Researcher: A methionine on one of the target's helices lies under this nanobody's first two binding loops. The target is an EthD domain-containing protein from an Actinomycetes bacterium.

Target sequence: MTVKVHIWLRRKEGISPEDFREYWVNTHAPISRDGYEHLKGYDIHLVTKVPRDAEAPYDGLAVLTWEDRDGFGADMQSEVAKQGTDDLANFTSASGLLFVEEIPVK

Starting nanobody: QVQLVESGGGLVQPRGSLRLSCAASGFIENILRMSWYRQAPGKEREMVSTITVYPGITNYSDSVKGRFTISRDNAKNTVYLHMNSLKPEDTAVYYCNALALGEGPWGQGTQVTVSS

Predicted complex (target, then binder):
């Protein structure tokens, strides 16, 4: 059974949206992308516009995919998990994790 | 924020048993892994055991394999360390640690003393 995880991120105060994007893509994401042995997918979804300039609930969403629970569990036991979670403090003010089911309807 | 509170430490005879508890509170949804560490006087803090929140994969240091068991009660957000066949060398302050998104909090520790 596939494991798909959503991690929403809020940008750290004092850094620009452009610096947030650059750090995430060039520094943070490679920790997981290159380090997790069992990770199969990693997509970044940045919030670019909120209608009526409303307050967005987060600034970006990481979508990560493992093929099964054992691979996810093994990666969460690794030092890469510590490196990745510790690094969030360098560019985020808040984050949260959700396990999700992907249901293609088109 | 995640807060951790350990309990269950005490004085125990050699070959005795003890169960430590670590209760997690606050924003616990971000916890990925919980661990027990210990620190004896004059020594560095060392890993004892870890458990992932999902799917519950465990790991142990060589010094405790076969004697200690880590478990988690999801309903209570509590991790336990079941310690059997205790030795004087197990005397230490035992600390709970969580690996969570953006933080890695520690409890204040609970003293375990195995009588000499």
């Amino acid at each position: 059974m596939t494991v798909k995880v959503h991690i929403w991120l809020r940008r750290k105060e004092g850094i620009s949206p452009e610096d947030f994007r650059e750090y995430w893509v060039n520094t943070h994401a490679p920790i997981s992308r290159d380090g997790y042995e069992h990770l199969k997918g990693y997509d970044i979804h940045l919030v670019t516009k909120v209608p009526r300039d409303a307050e967005a609930p987060y600034d970006g969403l990481a979508v990560l995919t493992w093929e099964d629970r054992d691979g996810f569990g093994a990666d969460m036991q690794s030092e890469v998990a510590k490196q990745g979670t510790d690094d969030l403090a360098n560019f985020t003010s808040a984050s949260g994790l959700l396990f999700v089911e992907e249901i293609p309807v088109k | 924020q995640v807060q951790l509170v350990e309990s269950g430490g005490g004085l125990v005879q050699p070959r005795g048993s003890l169960r430590l508890s670590c209760a997690a509170s606050g924003f616990i949804e971000n916890i990925l892994r919980m661990s027990w560490y210990r620190q004896a006087p004059g020594k560095e803090r060392e890993m004892v055991s870890t458990i992932t929140v999902y799917p519950g994969i465990t790991n142990y240091s060589d010094s405790v394999k076969g004697r200690f068991t880590i478990s988690r009660d999801n309903a209570k957000n509590t991790v336990y360390l079941h310690m059997n066949s205790l030795k004087p060398e197990d005397t230490a302050v035992y600390y709970c640690n969580a690996l969570a998104l953006g933080e890695g909090p520690w409890g204040q520790g609970t003293q375990v003393t195995v009588s000499s």

How do they meet?

Modeller: Nothing here is measured: all structures and binding effects are predictions. Numbering runs sequentially along each chain, without an antibody scheme. That methionine is the target's M76, touched by the binder's L32 in CDR1 and T52 in CDR2. In CDR3, L101 nestles among the target's I7, L88, G96 and L97. This design is our initial reference.

Researcher: Consider G56D in CDR2. Does it raise, lower or preserve binding?

Modeller: Preserves it, by prediction. Neither glycine nor aspartate makes lasting contact. The binder's L32 gains the target's L97, while Y54 and P55 lose some helix packing. The reference stays.

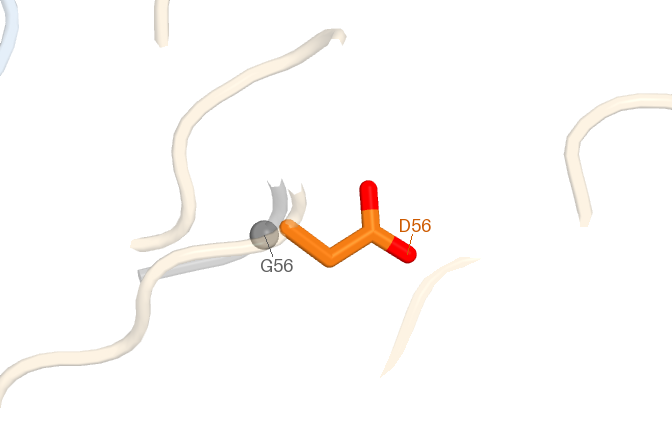
G56D, with no target residue near enough to draw; close-ups show old side chains in gray, new in orange and target residues in blue. Here and below, any dashes link polar atoms that lie close in one sampled model; the text counts only contacts that most of the models share.

Researcher: Is L99F in CDR3 likely to strengthen binding?

Modeller: No, it probably weakens it greatly. The leucine rests against the target's A81 and K82, and the mutant has no reliable docking. A rigid ring may be too bulky against this helix.

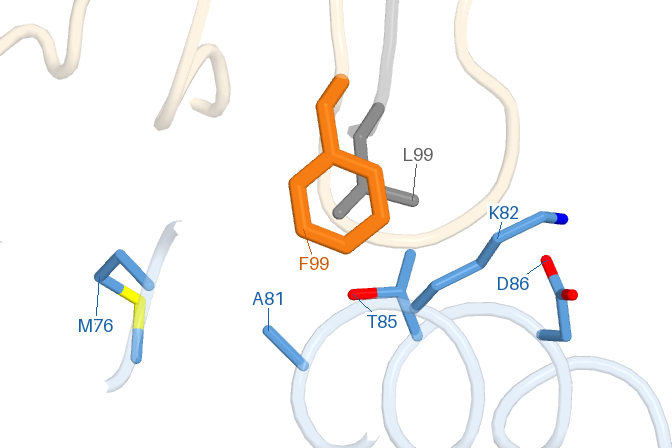
L99F beside target A81, K82 and T85.

Researcher: Are F27Y in CDR1 and P55L and I57L in CDR2 together a gain or a loss?

Modeller: A large predicted loss. F27 only grazes the target's S95, but P55 and I57 cover its R69, G73 and Q77. The mutant finds no convincing fit, and no single substitution can be blamed.

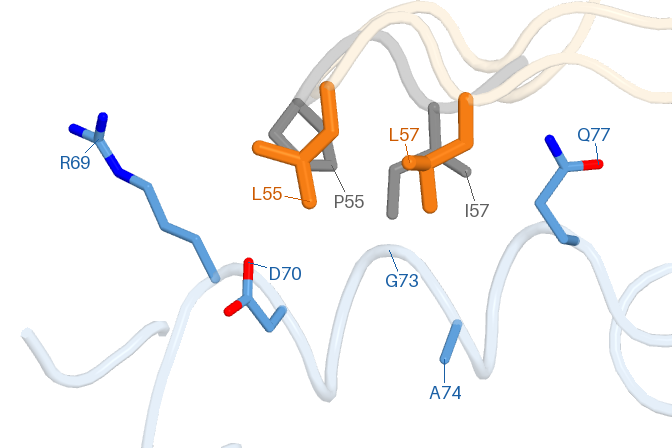
P55L and I57L near target R69, G73 and Q77.

Researcher: Consider V53T and I57V in CDR2, with G104N in CDR3. What happens to binding?

Modeller: It is predicted to rise. Position 53 still makes no lasting contact. The smaller V57 lies on the target's R69 and G73, where isoleucine covered G73 and Q77. N104 adds a hydrogen bond to the target's K82, which glycine has no side chain to make. Credit cannot be divided, and all three enter the reference.

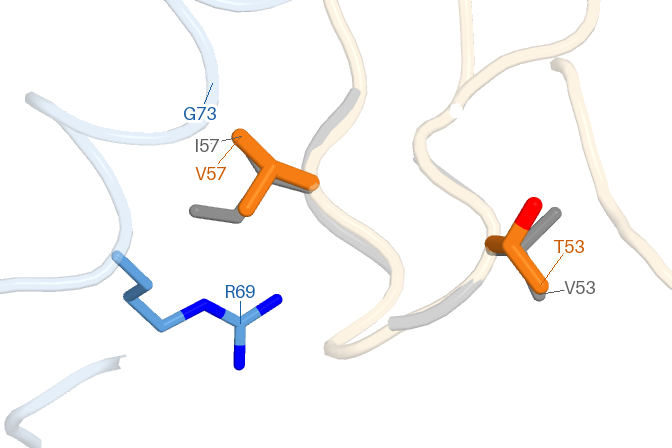
I57V and V53T with target R69 and G73, the old binder laid onto the new pose.

Researcher: Is R33Q in CDR1 likely to strengthen binding?

Modeller: No, it probably weakens it sharply. Arginine packs against the target's M76 and Q77 and hydrogen-bonds to their backbone. The mutant does not dock dependably, perhaps because this reference needs that long reach.

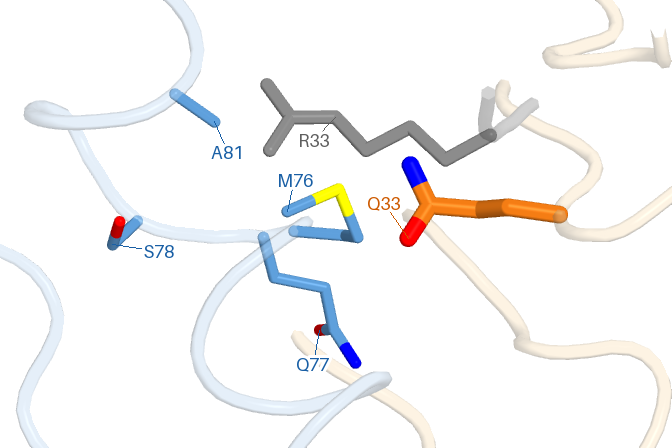
R33Q beside target M76, Q77 and S78.

Researcher: Is G56D a gain or a loss on the present reference?

Modeller: A predicted gain. Glycine only brushes the target's R69, whereas D56 makes a backbone hydrogen bond with it, so charge pairing need not be the reason. The binder's T53 also reaches the target's F99, though P55 loses its own bond to R69. The earlier substitutions may have positioned the loop to benefit. D56 joins the reference.

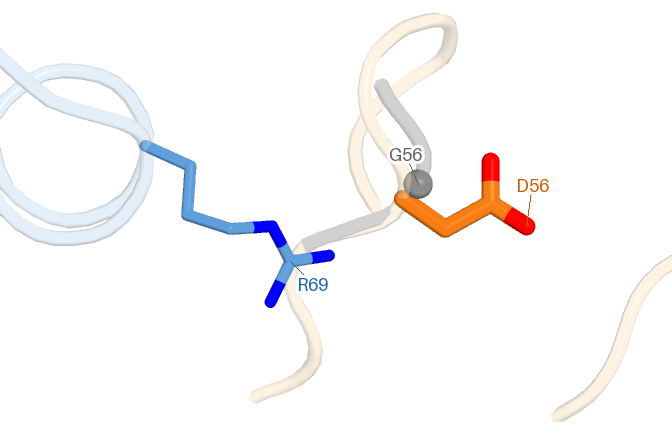
G56D beside target R69.

Researcher: Consider R33Q with D56 in place. Does it raise, lower or preserve binding?

Modeller: Raises it, in the model. Arginine bonds to the target's backbone at M76, Q77 and S78; glutamine bonds only at M76 and packs against it. The binder's L32 and T52 also close onto M76, and N59 meets Q77, although V57 and N104 lose hydrogen bonds. With CDR2 altered, the shorter side chain may allow a snugger fit. Q33 is carried forward.

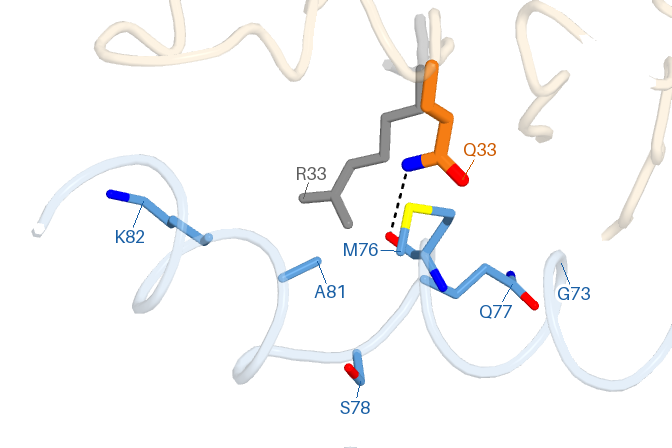
R33Q among target M76, Q77 and S78.

Researcher: Is D56P likely to strengthen binding?

Modeller: No, it probably weakens it severely. Aspartate provides the backbone bond to the target's R69, and proline leaves no credible complex. Its ring may forbid the loop shape needed here.

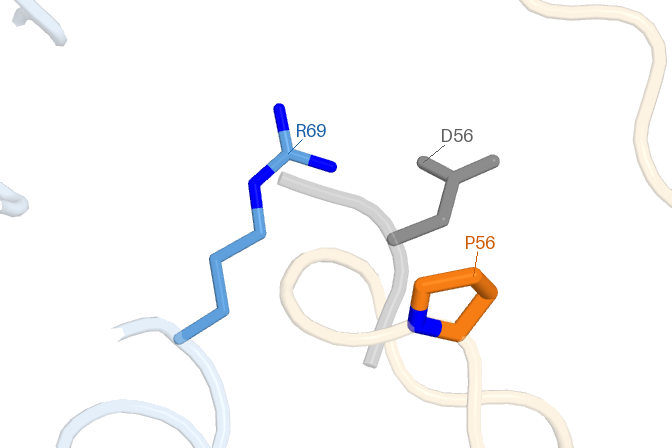
D56P beside target R69.

Researcher: Is Y54F in CDR2 a gain or a loss?

Modeller: A wash, by prediction. Tyrosine touches the target's M1 and F99, and phenylalanine keeps only F99. The hydroxyl seems dispensable, but the reference retains tyrosine.

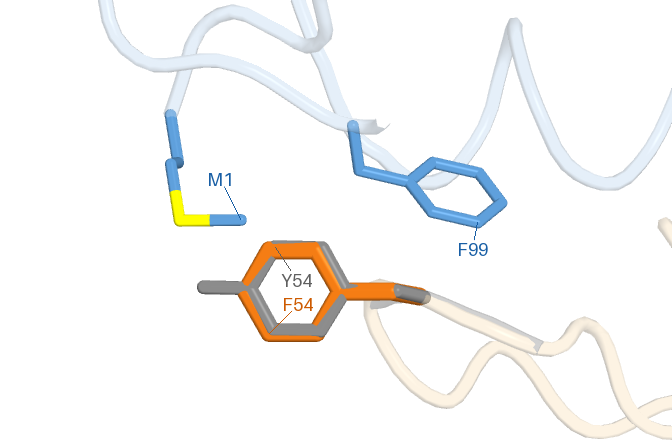
Y54F with target M1 and F99.

Researcher: Consider L101G in CDR3. What happens to binding?

Modeller: It is predicted to fall steeply. Leucine fills a largely hydrophobic patch formed by the target's I7, L88 and S95 to L97. Glycine offers nothing to bury there, which probably explains why the mutant has no settled position.

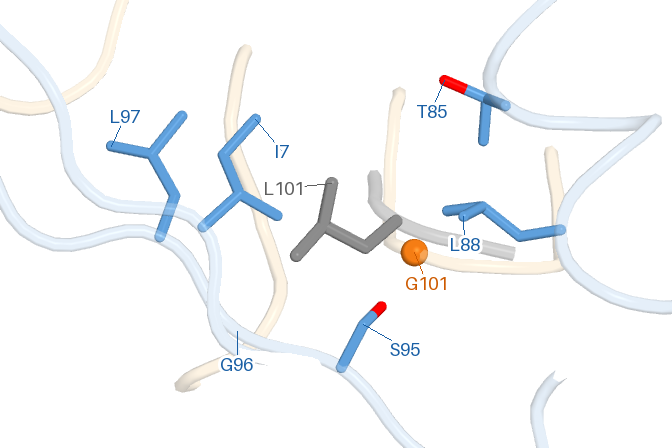
L101G among target I7, L88, G96 and L97.

Researcher: Is A100L in CDR3 likely to strengthen binding?

Modeller: No, it probably weakens it. Both side chains merely skim the target's T85, so the contacts do not explain the loss.

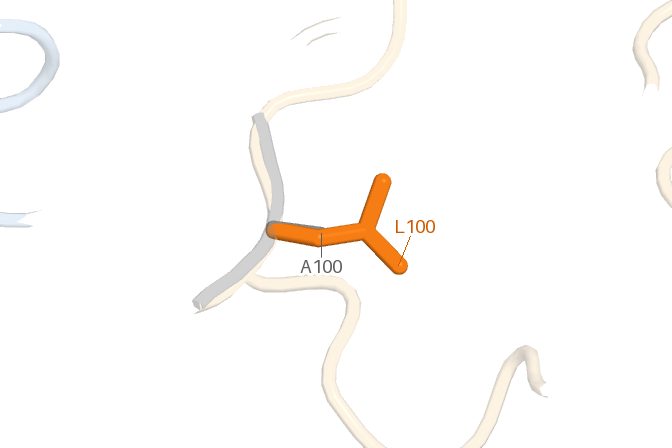
A100L, with no target residue near enough to draw.

Researcher: Are F27L, Y54R and G102D, one in each CDR, together a gain or a loss?

Modeller: A heavy predicted loss, with no trustworthy docking. F27 has no lasting contact, Y54 lies on the target's M1 and F99, and G102 bonds backbone to backbone with its T85. Charge on a greasy surface or crowding near T85 could be responsible, but neither is isolated.

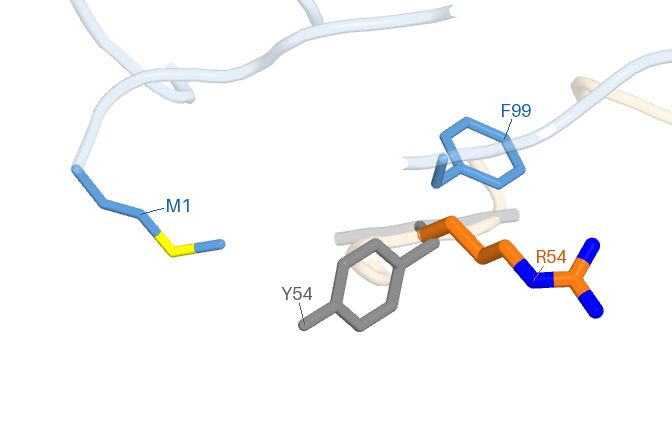
Y54R with target M1 and F99, the mutant laid onto the reference pose.

Researcher: Consider A100D. Does it raise, lower or preserve binding?

Modeller: Lowers it greatly, in the model. Alanine hardly meets the target's T85, yet the mutant has no reliable fit. Since leucine also loses, CDR3 may need a small residue here to hold its shape.

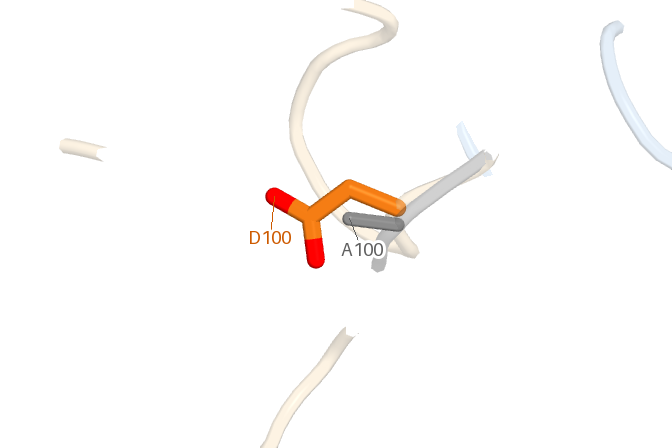
A100D laid onto the reference pose, with no target residue near enough to draw.

Researcher: Are L32R, P55Y and L99P together likely to strengthen binding?

Modeller: No, they probably weaken it drastically, leaving no convincing complex. L32 covers the target's M76, L97 and F99; P55 its M1, V3, R69 and F72; and L99 its A81 and T85. Buried charge, added bulk or a constrained backbone could each contribute.

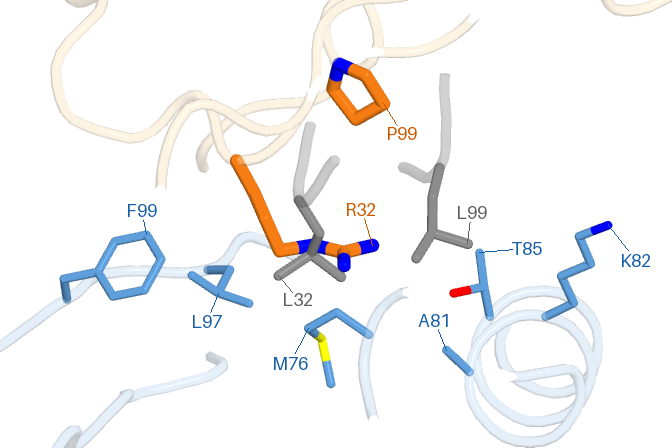
L32R and L99P near target M76, A81, T85, L97 and F99.

Researcher: Is V57I, restoring the original residue, a gain or a loss?

Modeller: A predicted loss. Both residues touch the target's R69 and G73, so no missing contact explains it. Valine may simply sit better against the helix at that glycine.

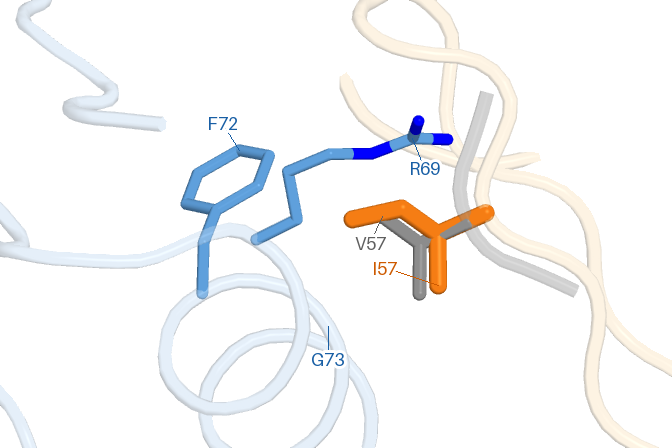
V57I beside target R69, F72 and G73.

Researcher: Consider D56Y. What happens to binding?

Modeller: It is predicted to drop sharply. The mutant has no dependable pose in place of the one where D56 bonds to the target's R69. Glycine and aspartate suit tight turns better than tyrosine or proline generally do, which may matter here.

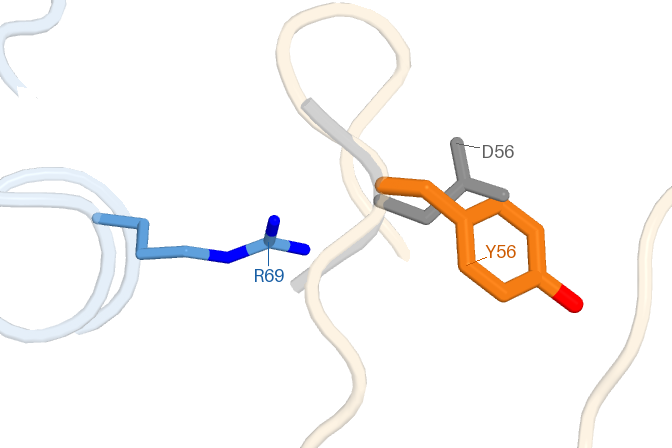
D56Y beside target R69, the mutant laid onto the reference pose.

Researcher: Is P55F likely to strengthen binding?

Modeller: No, it probably weakens it. Phenylalanine keeps the target's V3 and R69 but trades M1 and F72 for F99. The binder's T53 loses its packing and D56 its bond to R69, suggesting that the larger ring displaces the loop.

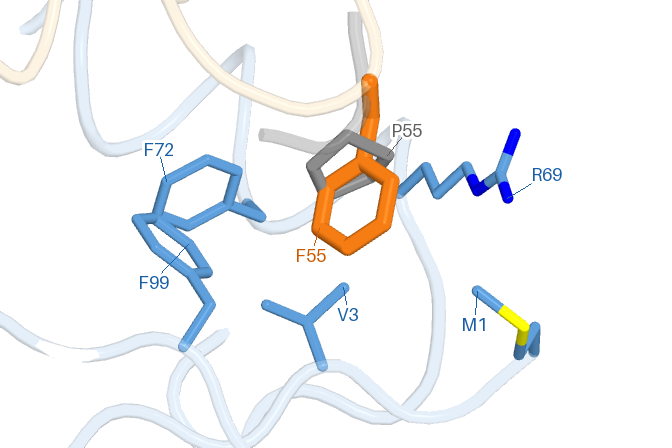
P55F among target V3, R69, F72 and F99.

Researcher: Which design is best overall?

Modeller: The reference carrying R33Q, V53T, G56D, I57V and G104N. It is predicted to bind far better than the start, with a confidently modelled interface.

Final sequence: QVQLVESGGGLVQPRGSLRLSCAASGFIENILQMSWYRQAPGKEREMVSTITTYPDVTNYSDSVKGRFTISRDNAKNTVYLHMNSLKPEDTAVYYCNALALGENPWGQGTQVTVSS

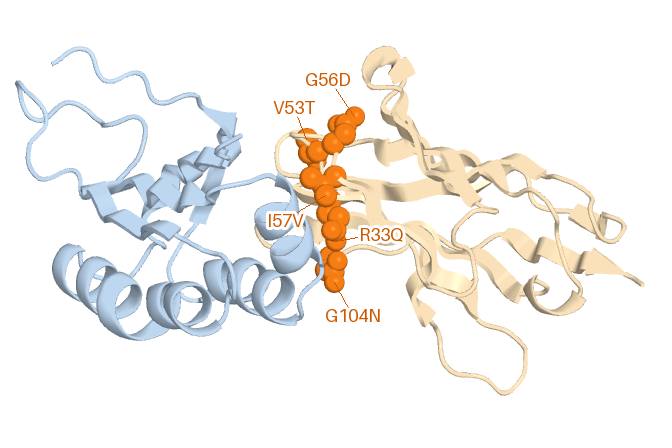
The final complex, target pale blue and binder pale orange, with side chains that differ from the start as orange spheres.

Researcher: What does this target want from a binder?

Modeller: The predictions favor leucine at binder position 101 for the patch around the target's I7 and L88, and nonpolar packing from L32 and L99 near its M76 and A81. In CDR2 they favor an aromatic ring at 54, proline at 55, aspartate at 56 and valine at 57, spanning the target's F99, R69 and G73. The binder's N30 and G102 add hydrogen bonds to the target's backbone, as does Q33, which is favored over arginine only once D56 is present.

They disfavor removing the side chain at binder position 101, phenylalanine at 55 or 99, proline or tyrosine at 56, and leucine or aspartate in place of A100.